A lysine on one of the target's strands stands out at this site, a positive charge among several threonines, close to a tyrosine and an acidic loop. The target is a DUF1652 domain-containing protein from Pseudomonas, possibly just one domain of it, and the binder is a nanobody. All structures and all changes in binding described here come from computation, and none has been checked by experiment.

Target sequence: MFLSALELRNIIESSFLPKRCQCTLTPELSMTIKVYSDRETDHLDLIKTGIDAKHLNGCREINELITELREDMQKRADVQPLHPDRKAL

Starting nanobody: QVQLQESGGGLVQAGGSLRLSCAASGSLSSLSEVGWYRQAPGKLRELVAAITRSGSAAYADSVKGRFTISRDNAKNTVYLQMNSLKAEDTAVYYCNAERYTPDPTIQYWGQGTQVTVSS

The two are predicted to dock like this:
Amino acid sequence: MFLSALELRNIIESSFLPKRCQCTLTPELSMTIKVYSDRETDHLDLIKTGIDAKHLNGCREINELITELREDMQKRADVQPLHPDRKAL
Amino acid sequence: QVQLQESGGGLVQAGGSLRLSCAASGSLSSLSEVGWYRQAPGKLRELVAAITRSGSAAYADSVKGRFTISRDNAKNTVYLQMNSLKAEDTAVYYCNAERYTPDPTIQYWGQGTQVTVSS
């Protein structure tokens, strides 16, 4: 099964809706995924980089990646809770 | 059309510090995000740090607490302060700028500057 780079990007980005997700590829097909908070402007809930997109050529590999990313995002939320009582005025 | 030029790379002893600079030919304030990637020998290019238009910064886990990204819009320049350098930080460091669009995301890349951390 083959996916174009655009199809891969669309699948990954849509997997995190309603959160904004941006998938970026370098010239050597290294992928960076940013998942933005839906509650705080410009805050990233997850940033994952150095992902080899050449190995993401099937549904299984993509689903495994998305599962791992969701787990990582939950772990970050558990360890570093986001709340407005952090006053940086 | 934005052109990016890195400077500040070089050879440094482990535990030392370096400051990288990225000068832009266009206005940085018009870009959604600017940042730094690196590529170590035999590895894929990875994001190191990024800073949004509003000034929010994000860091890869491997550099958090040791590296600081900042920008000076008046000088149209982004900086990466690298402290407590380790051999694992040896890489070519690239400045990157992004403009978020629905399709495609527009990216600009510098030519890269070598950072070598010796033991």
């Amino acid at each position: 099964m083959f996916l174009s780079a655009l199809e891969l990007r669309n699948i990954i980005e849509s997997s995190f809706l309603p959160k904004r997700c941006q998938c970026t590829l370098t010239p050597e097909l290294s992928m960076t995924i940013k998942v933005y908070s839906d509650r705080e402007t410009d805050h990233l809930d997850l940033i994952k980089t150095g992902i080899d997109a050449k190995h993401l050529n099937g549904c299984r590999e993509i689903n495994e990646l998305i599962t791992e990313l969701r787990e990582d995002m939950q772990k970050r939320a558990d360890v570093q809770p986001l709340h407005p009582d952090r006053k940086a005025l | 059309q934005v052109q990016l030029q890195e400077s500040g790379g070089g050879l440094v002893q482990a535990g030392g510090s370096l400051r990288l600079s990225c000068a832009a030919s266009g206005s940085l304030s018009s870009l959604s995000e600017v940042g730094w990637y690196r590529q170590a020998p035999g590895k894929l290019r990875e994001l190191v740090a990024a800073i949004t238009r509003s000034g929010s910064a994000a860091y890869a886990d491997s550099v958090k607490g040791r590296f600081t990204i900042s920008r000076d819009n008046a000088k149209n320049t982004v900086y990466l302060q690298m402290n407590s350098l380790k051999a694992e930080d040896t890489a070519v460091y690239y400045c990157n700028a992004e403009r978020y669009t629905p399709d495609p995301t527009i990216q600009y890349w510098g030519q890269g500057t070598q950072v070598t951390v010796s033991s």

Numbering runs sequentially along each chain, without an antibody scheme. Initially, CDR1 residue E33 forms a salt bridge with that lysine, target K34. CDR2 meets the loop at target D42, CDR3 reaches a helix and the strand around target Q22, and the framework covers target T26, T32 and T49. Each variant is compared with the parent sequence, the best design so far.

## Variant 1: position 56

S56->T adds a methyl group to a CDR2 serine that rests against target D42. Predicted affinity is essentially unchanged. Threonine keeps the contact and adds a hydrogen bond to D42, but some framework contacts disappear, perhaps offsetting it. The parent sequence stays.

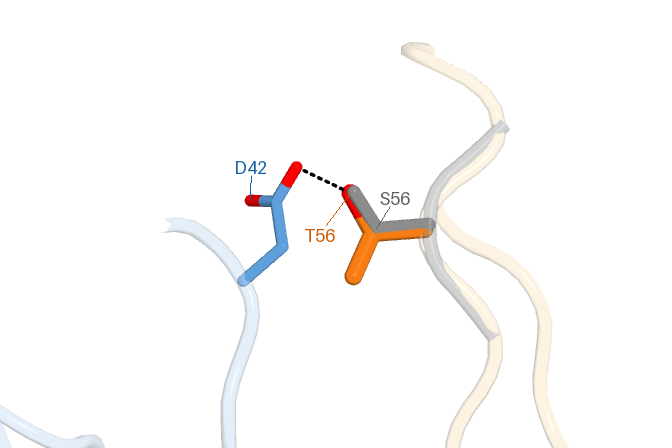
S56->T beside target D42, with the old binder laid onto the new pose; here and below, old side chains are gray, new ones orange and target residues blue. Dashes in these pictures mark polar contacts in a single prediction; the discussion ignores those that don't recur across predictions.

## Variant 2: positions 56 and 100

S56->E puts an acid beside target D42, while Y100->F removes the hydroxyl from a CDR3 ring lying against target Q22. The result is a predicted loss. E56 still touches D42, F100 has no stable contact, and binder Q107 loses its hydrogen bond to the backbone of target L25. Repulsion between the acids is plausible, though either edit could be responsible.

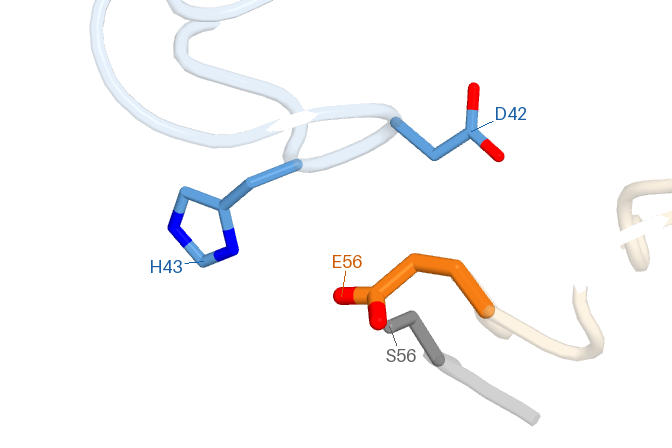
S56->E near target D42 and H43.

## Variant 3: positions 98 and 103

E98->R and D103->R reverse two CDR3 charges. E98 only grazes target Q22 and T24, and D103 lies against target L6. Predicted affinity decreases sharply. No reliable pose emerges, so contacts cannot explain it, but added positive charge may suit the helix bearing target R9 poorly.

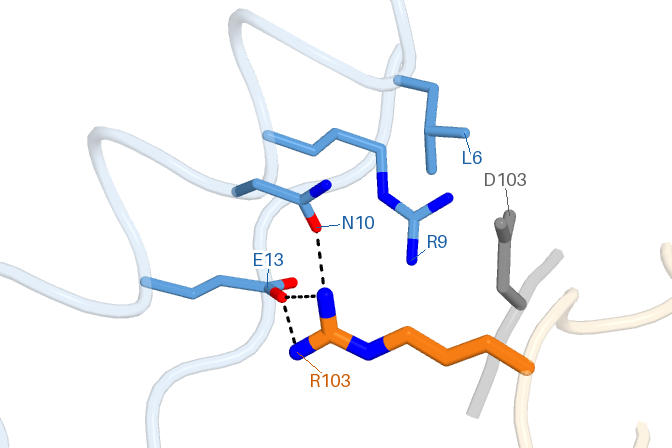
D103->R with target L6, R9, N10 and E13.

## Variant 4: positions 56 and 59

S56->F replaces the serine touching target D42, and Y59->K replaces a CDR2 tyrosine that brushes target I47. This variant is superior by the score and becomes the parent sequence. F56 spreads across target Y36, D42, H43 and L44, while K59 remains peripheral. The broader packing is an attractive explanation, but the edits are not separated.

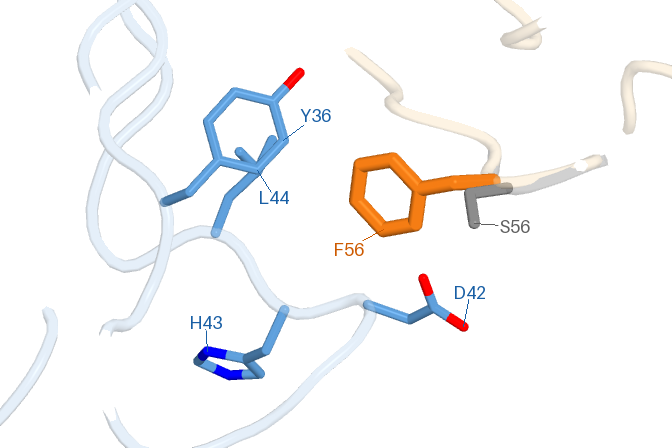
S56->F with target Y36, D42, H43 and L44, the old binder laid onto the new pose.

## Variant 5: position 56

F56->R exchanges the ring covering target Y36, D42, H43 and L44 for a flexible cation. Predicted affinity decreases. Arginine gains a salt bridge to target E40 and a hydrogen bond to H43, but leaves Y36 and L44, and binder D61 loses its salt bridge to target R76. Pairing charges on a loop apparently does not repay these losses.

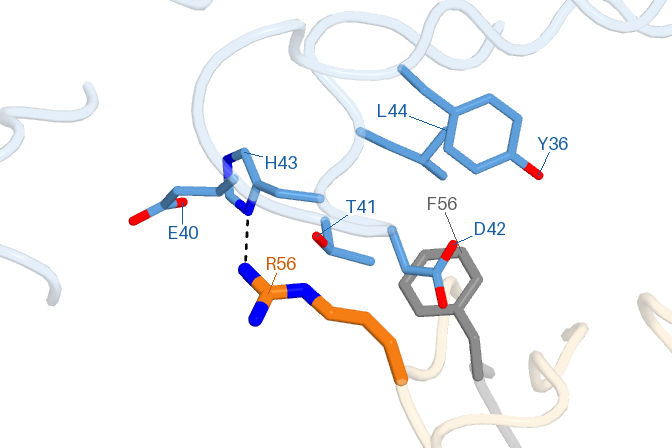
F56->R among target Y36, E40, D42, H43 and L44.

## Variant 6: positions 33, 100 and 103

E33->H removes the acid paired with target K34, Y100->Q removes a ring packed against target Q22, and D103->G trims a residue barely reaching target R9. Both E33 and Y100 also hydrogen-bond to Q22. A large predicted loss follows, with no trustworthy pose. Giving up a salt bridge and an aromatic contact together is probably costly, although their shares are unknown.

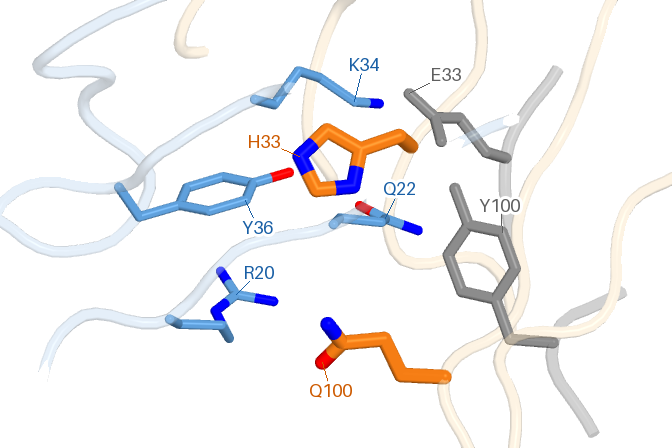
E33->H and Y100->Q near target R20, Q22, K34 and Y36.

## Variant 7: positions 58 and 103

A58->P alters a CDR2 alanine just within reach of target K34, L44 and I47, and D103->S alters the acid at the edge of target R9. The pair is inferior by the score. P58 contacts target L44 and S103 hydrogen-bonds to target N10 and E13, but the binder shifts, losing contacts with target Q22, T26 and R76. The new contacts may come at the expense of the overall fit.

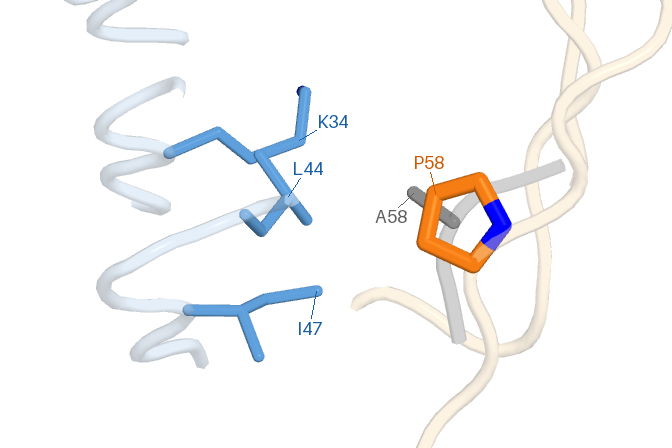
A58->P with target K34, L44 and I47.

## Variant 8: positions 56 and 59

F56->Y adds a hydroxyl to the ring on target Y36, D42, H43 and L44, and K59->M removes a charge near target I47. Together they give a predicted loss. Y56 retains only D42, M59 hardly touches I47, and the hydrogen bonds from binder E33 and Y100 to target Q22 vanish. Poorer ring packing or the missing lysine could each matter.

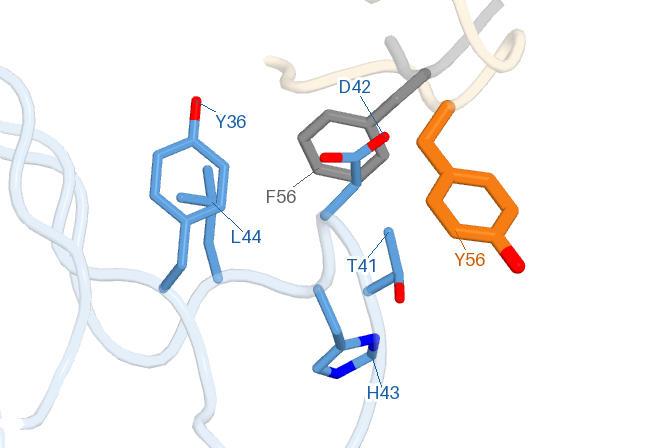
F56->Y with target Y36, T41, D42, H43 and L44.

## Variant 9: position 59

K59->N shortens and neutralizes a residue that only skims target I47. Predicted affinity decreases, so K59 stays. Asparagine is equally peripheral; elsewhere, binder T101 gains a backbone hydrogen bond to target R9 and binder E33 loses its bond to target Q22. Local contacts do not explain the preference for lysine.

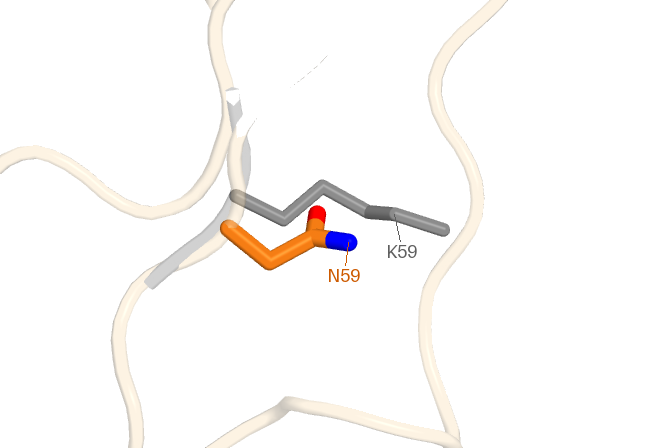
K59->N, with no target residue close enough to be drawn.

## Variant 10: positions 100 and 103

Y100->F removes the hydroxyl from a residue that packs against and hydrogen-bonds to target Q22. D103->Y adds bulk at the fringe of target R9. By the score, the variant is inferior. F100 keeps the packing without the bond, Y103 finds no lasting partner, and binder T105 loses a hydrogen bond to R9. The lost bonds may contribute, even though binder E98 gains others to target Q22 and T24.

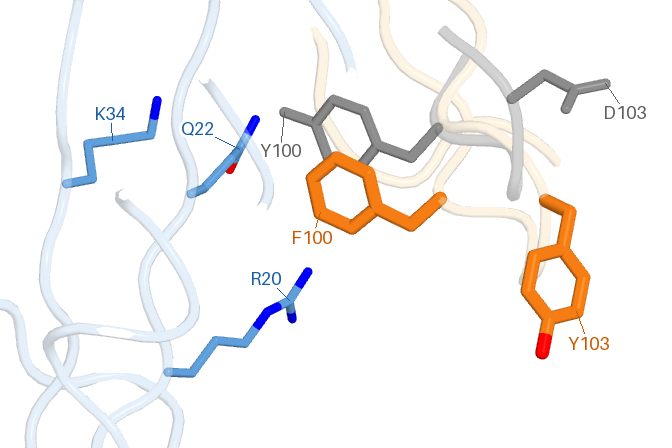
Y100->F and D103->Y, with target R20, Q22 and K34.

## Variant 11: position 58

A58->E extends the alanine that lightly touches target K34, L44 and I47. This brings a predicted gain, and the edit enters the parent sequence. E58 forms a salt bridge with K34, hydrogen-bonds to target Y36 and packs against target L44. Glutamate seems well matched: its carbon chain meets the leucine while its carboxylate serves two polar partners.

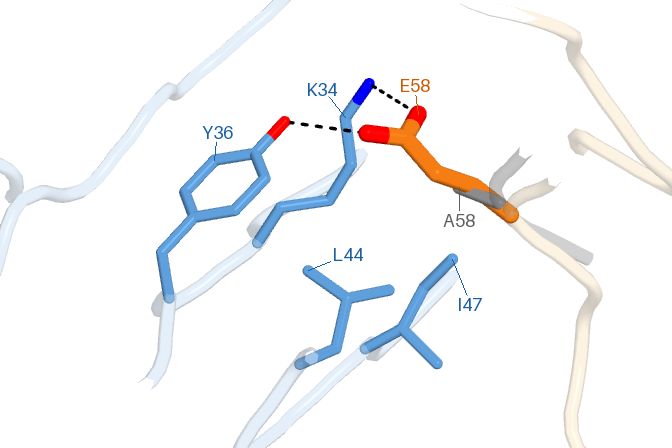
A58->E with target K34, Y36, L44 and I47.

## Variant 12: position 107

Q107->H replaces the CDR3 glutamine that hydrogen-bonds to the backbone of target L25. The predicted loss is large. Histidine bonds to target T24 instead, and binder Y100 no longer packs against target Q22. The shorter, stiffer side chain probably cannot reproduce a backbone contact that helps position CDR3.

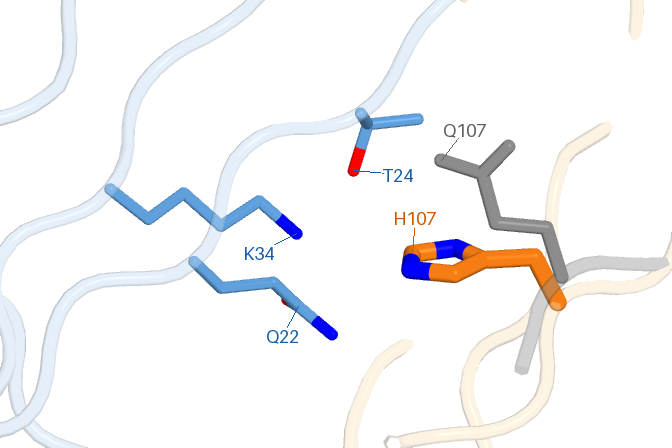
Q107->H with target Q22, T24 and K34, the old binder laid onto the new pose.

## Variant 13: positions 100 and 107

Y100->R replaces a ring that now contacts target R9 and Q22 and hydrogen-bonds to target E13. Q107->E converts the amide bound to the backbone of target L25 into an acid. Predicted affinity decreases steeply. R100 keeps only Q22, and E107 merely brushes target T24. A carboxylate cannot donate a hydrogen bond as an amide can, and arginine may be unwelcome near R9; either could contribute.

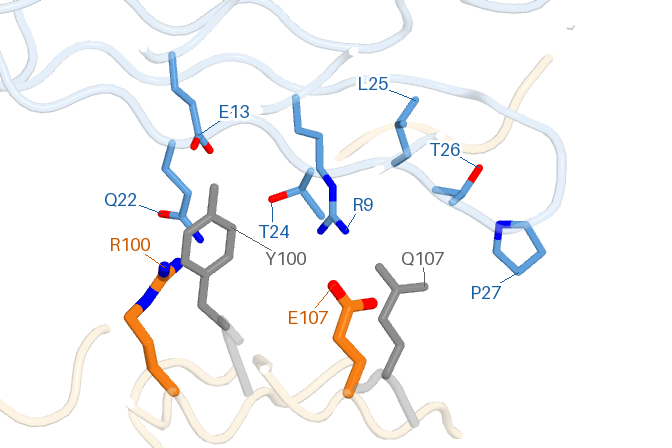
Y100->R and Q107->E with target R9, E13, Q22, T24 and L25.

## Variant 14: positions 98 and 100

E98->N neutralizes an acid barely touching target T24, and Y100->F alters the ring contacting target R9, E13 and Q22. The combination is superior by the score, and both edits are kept. N98 has no persistent contact and F100 packs only against Q22, while binder L47 gains a backbone hydrogen bond to target T49 and binder E58 packs against target Y36. Since Y100->F also appears in two predicted losses, its value may depend on the accompanying residues.

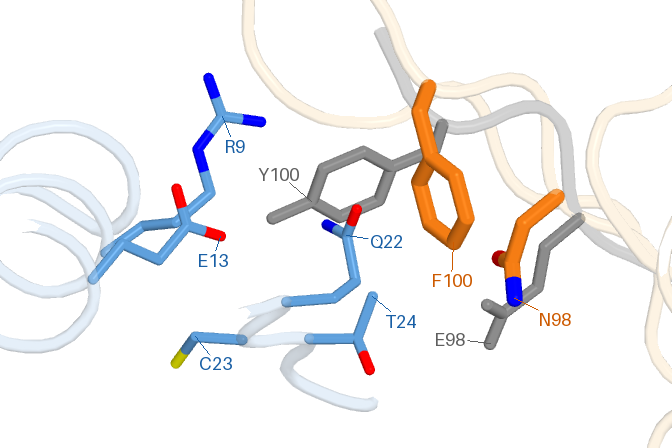
E98->N and Y100->F with target R9, E13, Q22, C23 and T24.

## Variant 15: positions 31, 56 and 104

L31->I changes a CDR1 residue with no stable target contact. F56->T removes the ring from target Y36, D42, H43 and L44, and P104->G loosens CDR3 where it grazes target R9. Predicted affinity increases, and all three join the parent sequence. T56 packs against and hydrogen-bonds to D42, I31 still makes no steady contact, and G104 skims target L6 and R9. With binder E58 now covering Y36 and L44, the ring may be dispensable, but no single edit can be credited.

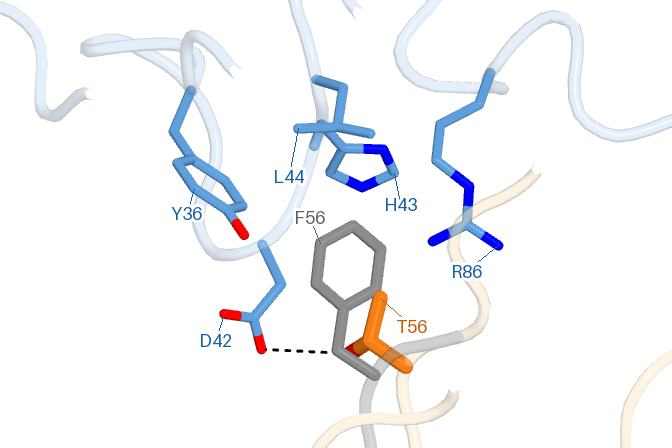
F56->T with target Y36, D42, H43, L44 and R86.

## Variant 16: positions 100 and 102

F100->N removes the ring lying on target Q22 and T24, and P102->V replaces a CDR3 proline at the margin of target L6 and R9. The variant is far inferior by the score. Neither new residue holds a contact; binder T101 also loses target R9, and binder W109 loses target P27. Losing the ring, the proline's rigidity or both may unseat the loop.

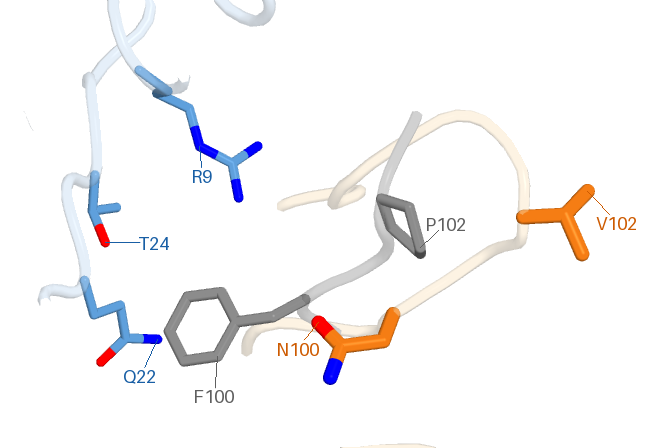
F100->N and P102->V with target R9, Q22 and T24.

## Variant 17: positions 54, 59 and 104

S54->N changes a CDR2 serine hydrogen-bonded to target D42, K59->E reverses a charge near target I47, and G104->Q adds a side chain near target L6 and R9. Predicted affinity holds about level, so the parent sequence is retained. N54 loses the bond, E59 stays peripheral, and Q104 gains a backbone hydrogen bond to R9. These effects may cancel.

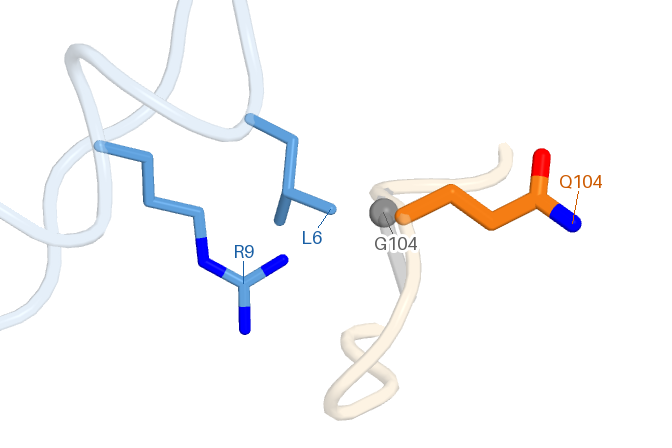
G104->Q beside target L6 and R9.

## Variant 18: positions 100 and 104

F100->Q replaces the ring on target Q22 and T24, while G104->V adds a branched side chain at the edge of target L6 and R9. The outcome is a large predicted loss. The binder shifts, with Q100 touching R9 and hydrogen-bonding to the backbone of target C23, and V104 scarcely reaching R9. The missing ring is a likely cause, though valine may also restrict the loop.

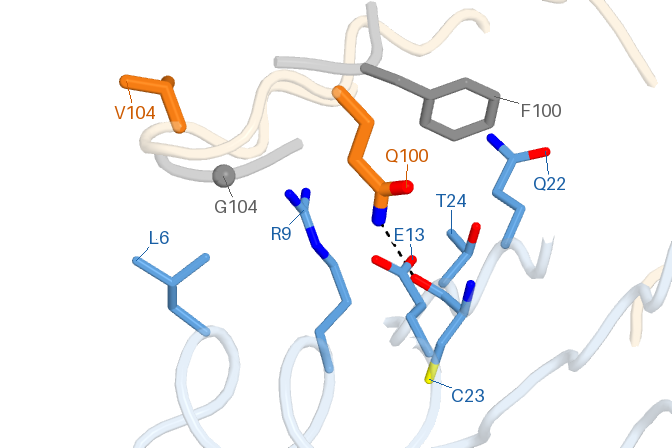
F100->Q and G104->V with target L6, R9, E13, Q22, C23 and T24.

## The design and its target

The best design is variant 15, which is far superior to the start by the score and has a confidently predicted interface. It carries L31->I, S56->T, A58->E, Y59->K, E98->N, Y100->F and P104->G.

Final nanobody: QVQLQESGGGLVQAGGSLRLSCAASGSLSSISEVGWYRQAPGKLRELVAAITRSGTAEKADSVKGRFTISRDNAKNTVYLQMNSLKAEDTAVYYCNANRFTPDGTIQYWGQGTQVTVSS

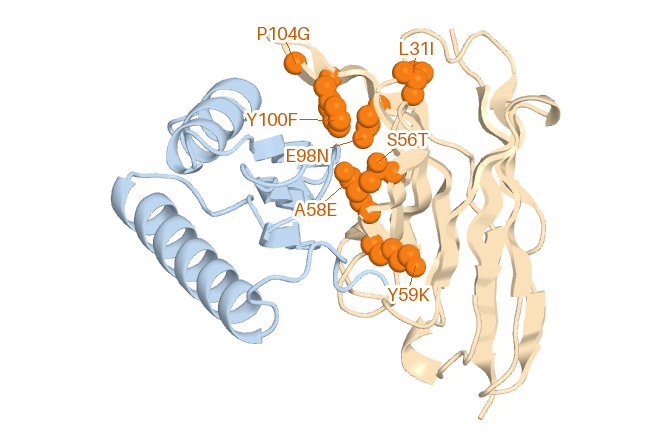
The whole final complex, with the target pale blue, the binder pale orange and side chains that differ from the start as orange spheres.

The predictions favor acids at binder positions 33 and 58 around target K34, with E58 also engaging target Y36 and L44. At target D42, the small hydroxyl residues S54 and T56 supply hydrogen bonds, although phenylalanine at 56 also fares well in an earlier background. Lysine at 59 beats asparagine by the score for reasons the contacts leave unclear.

In CDR3, the predictions favor glutamine at 107, bonded to the backbone of target L25, and an aromatic ring at 100 against target Q22 and T24. Every non-aromatic replacement at 100 accompanies a large predicted loss, though always alongside other edits.

The framework, which no variant edits, carries the rest. Binder Y37 and W109 cover target T26, L47 meets target T32 and T49, and binder L44 meets target S30 and D52. Binder R45 and D61 pair with target E28 and R76, respectively.

The predictions argue against arginine at 56, paired arginines at 98 and 103, and trading the glutamine at 107 or the ring at 100 for new polar contacts.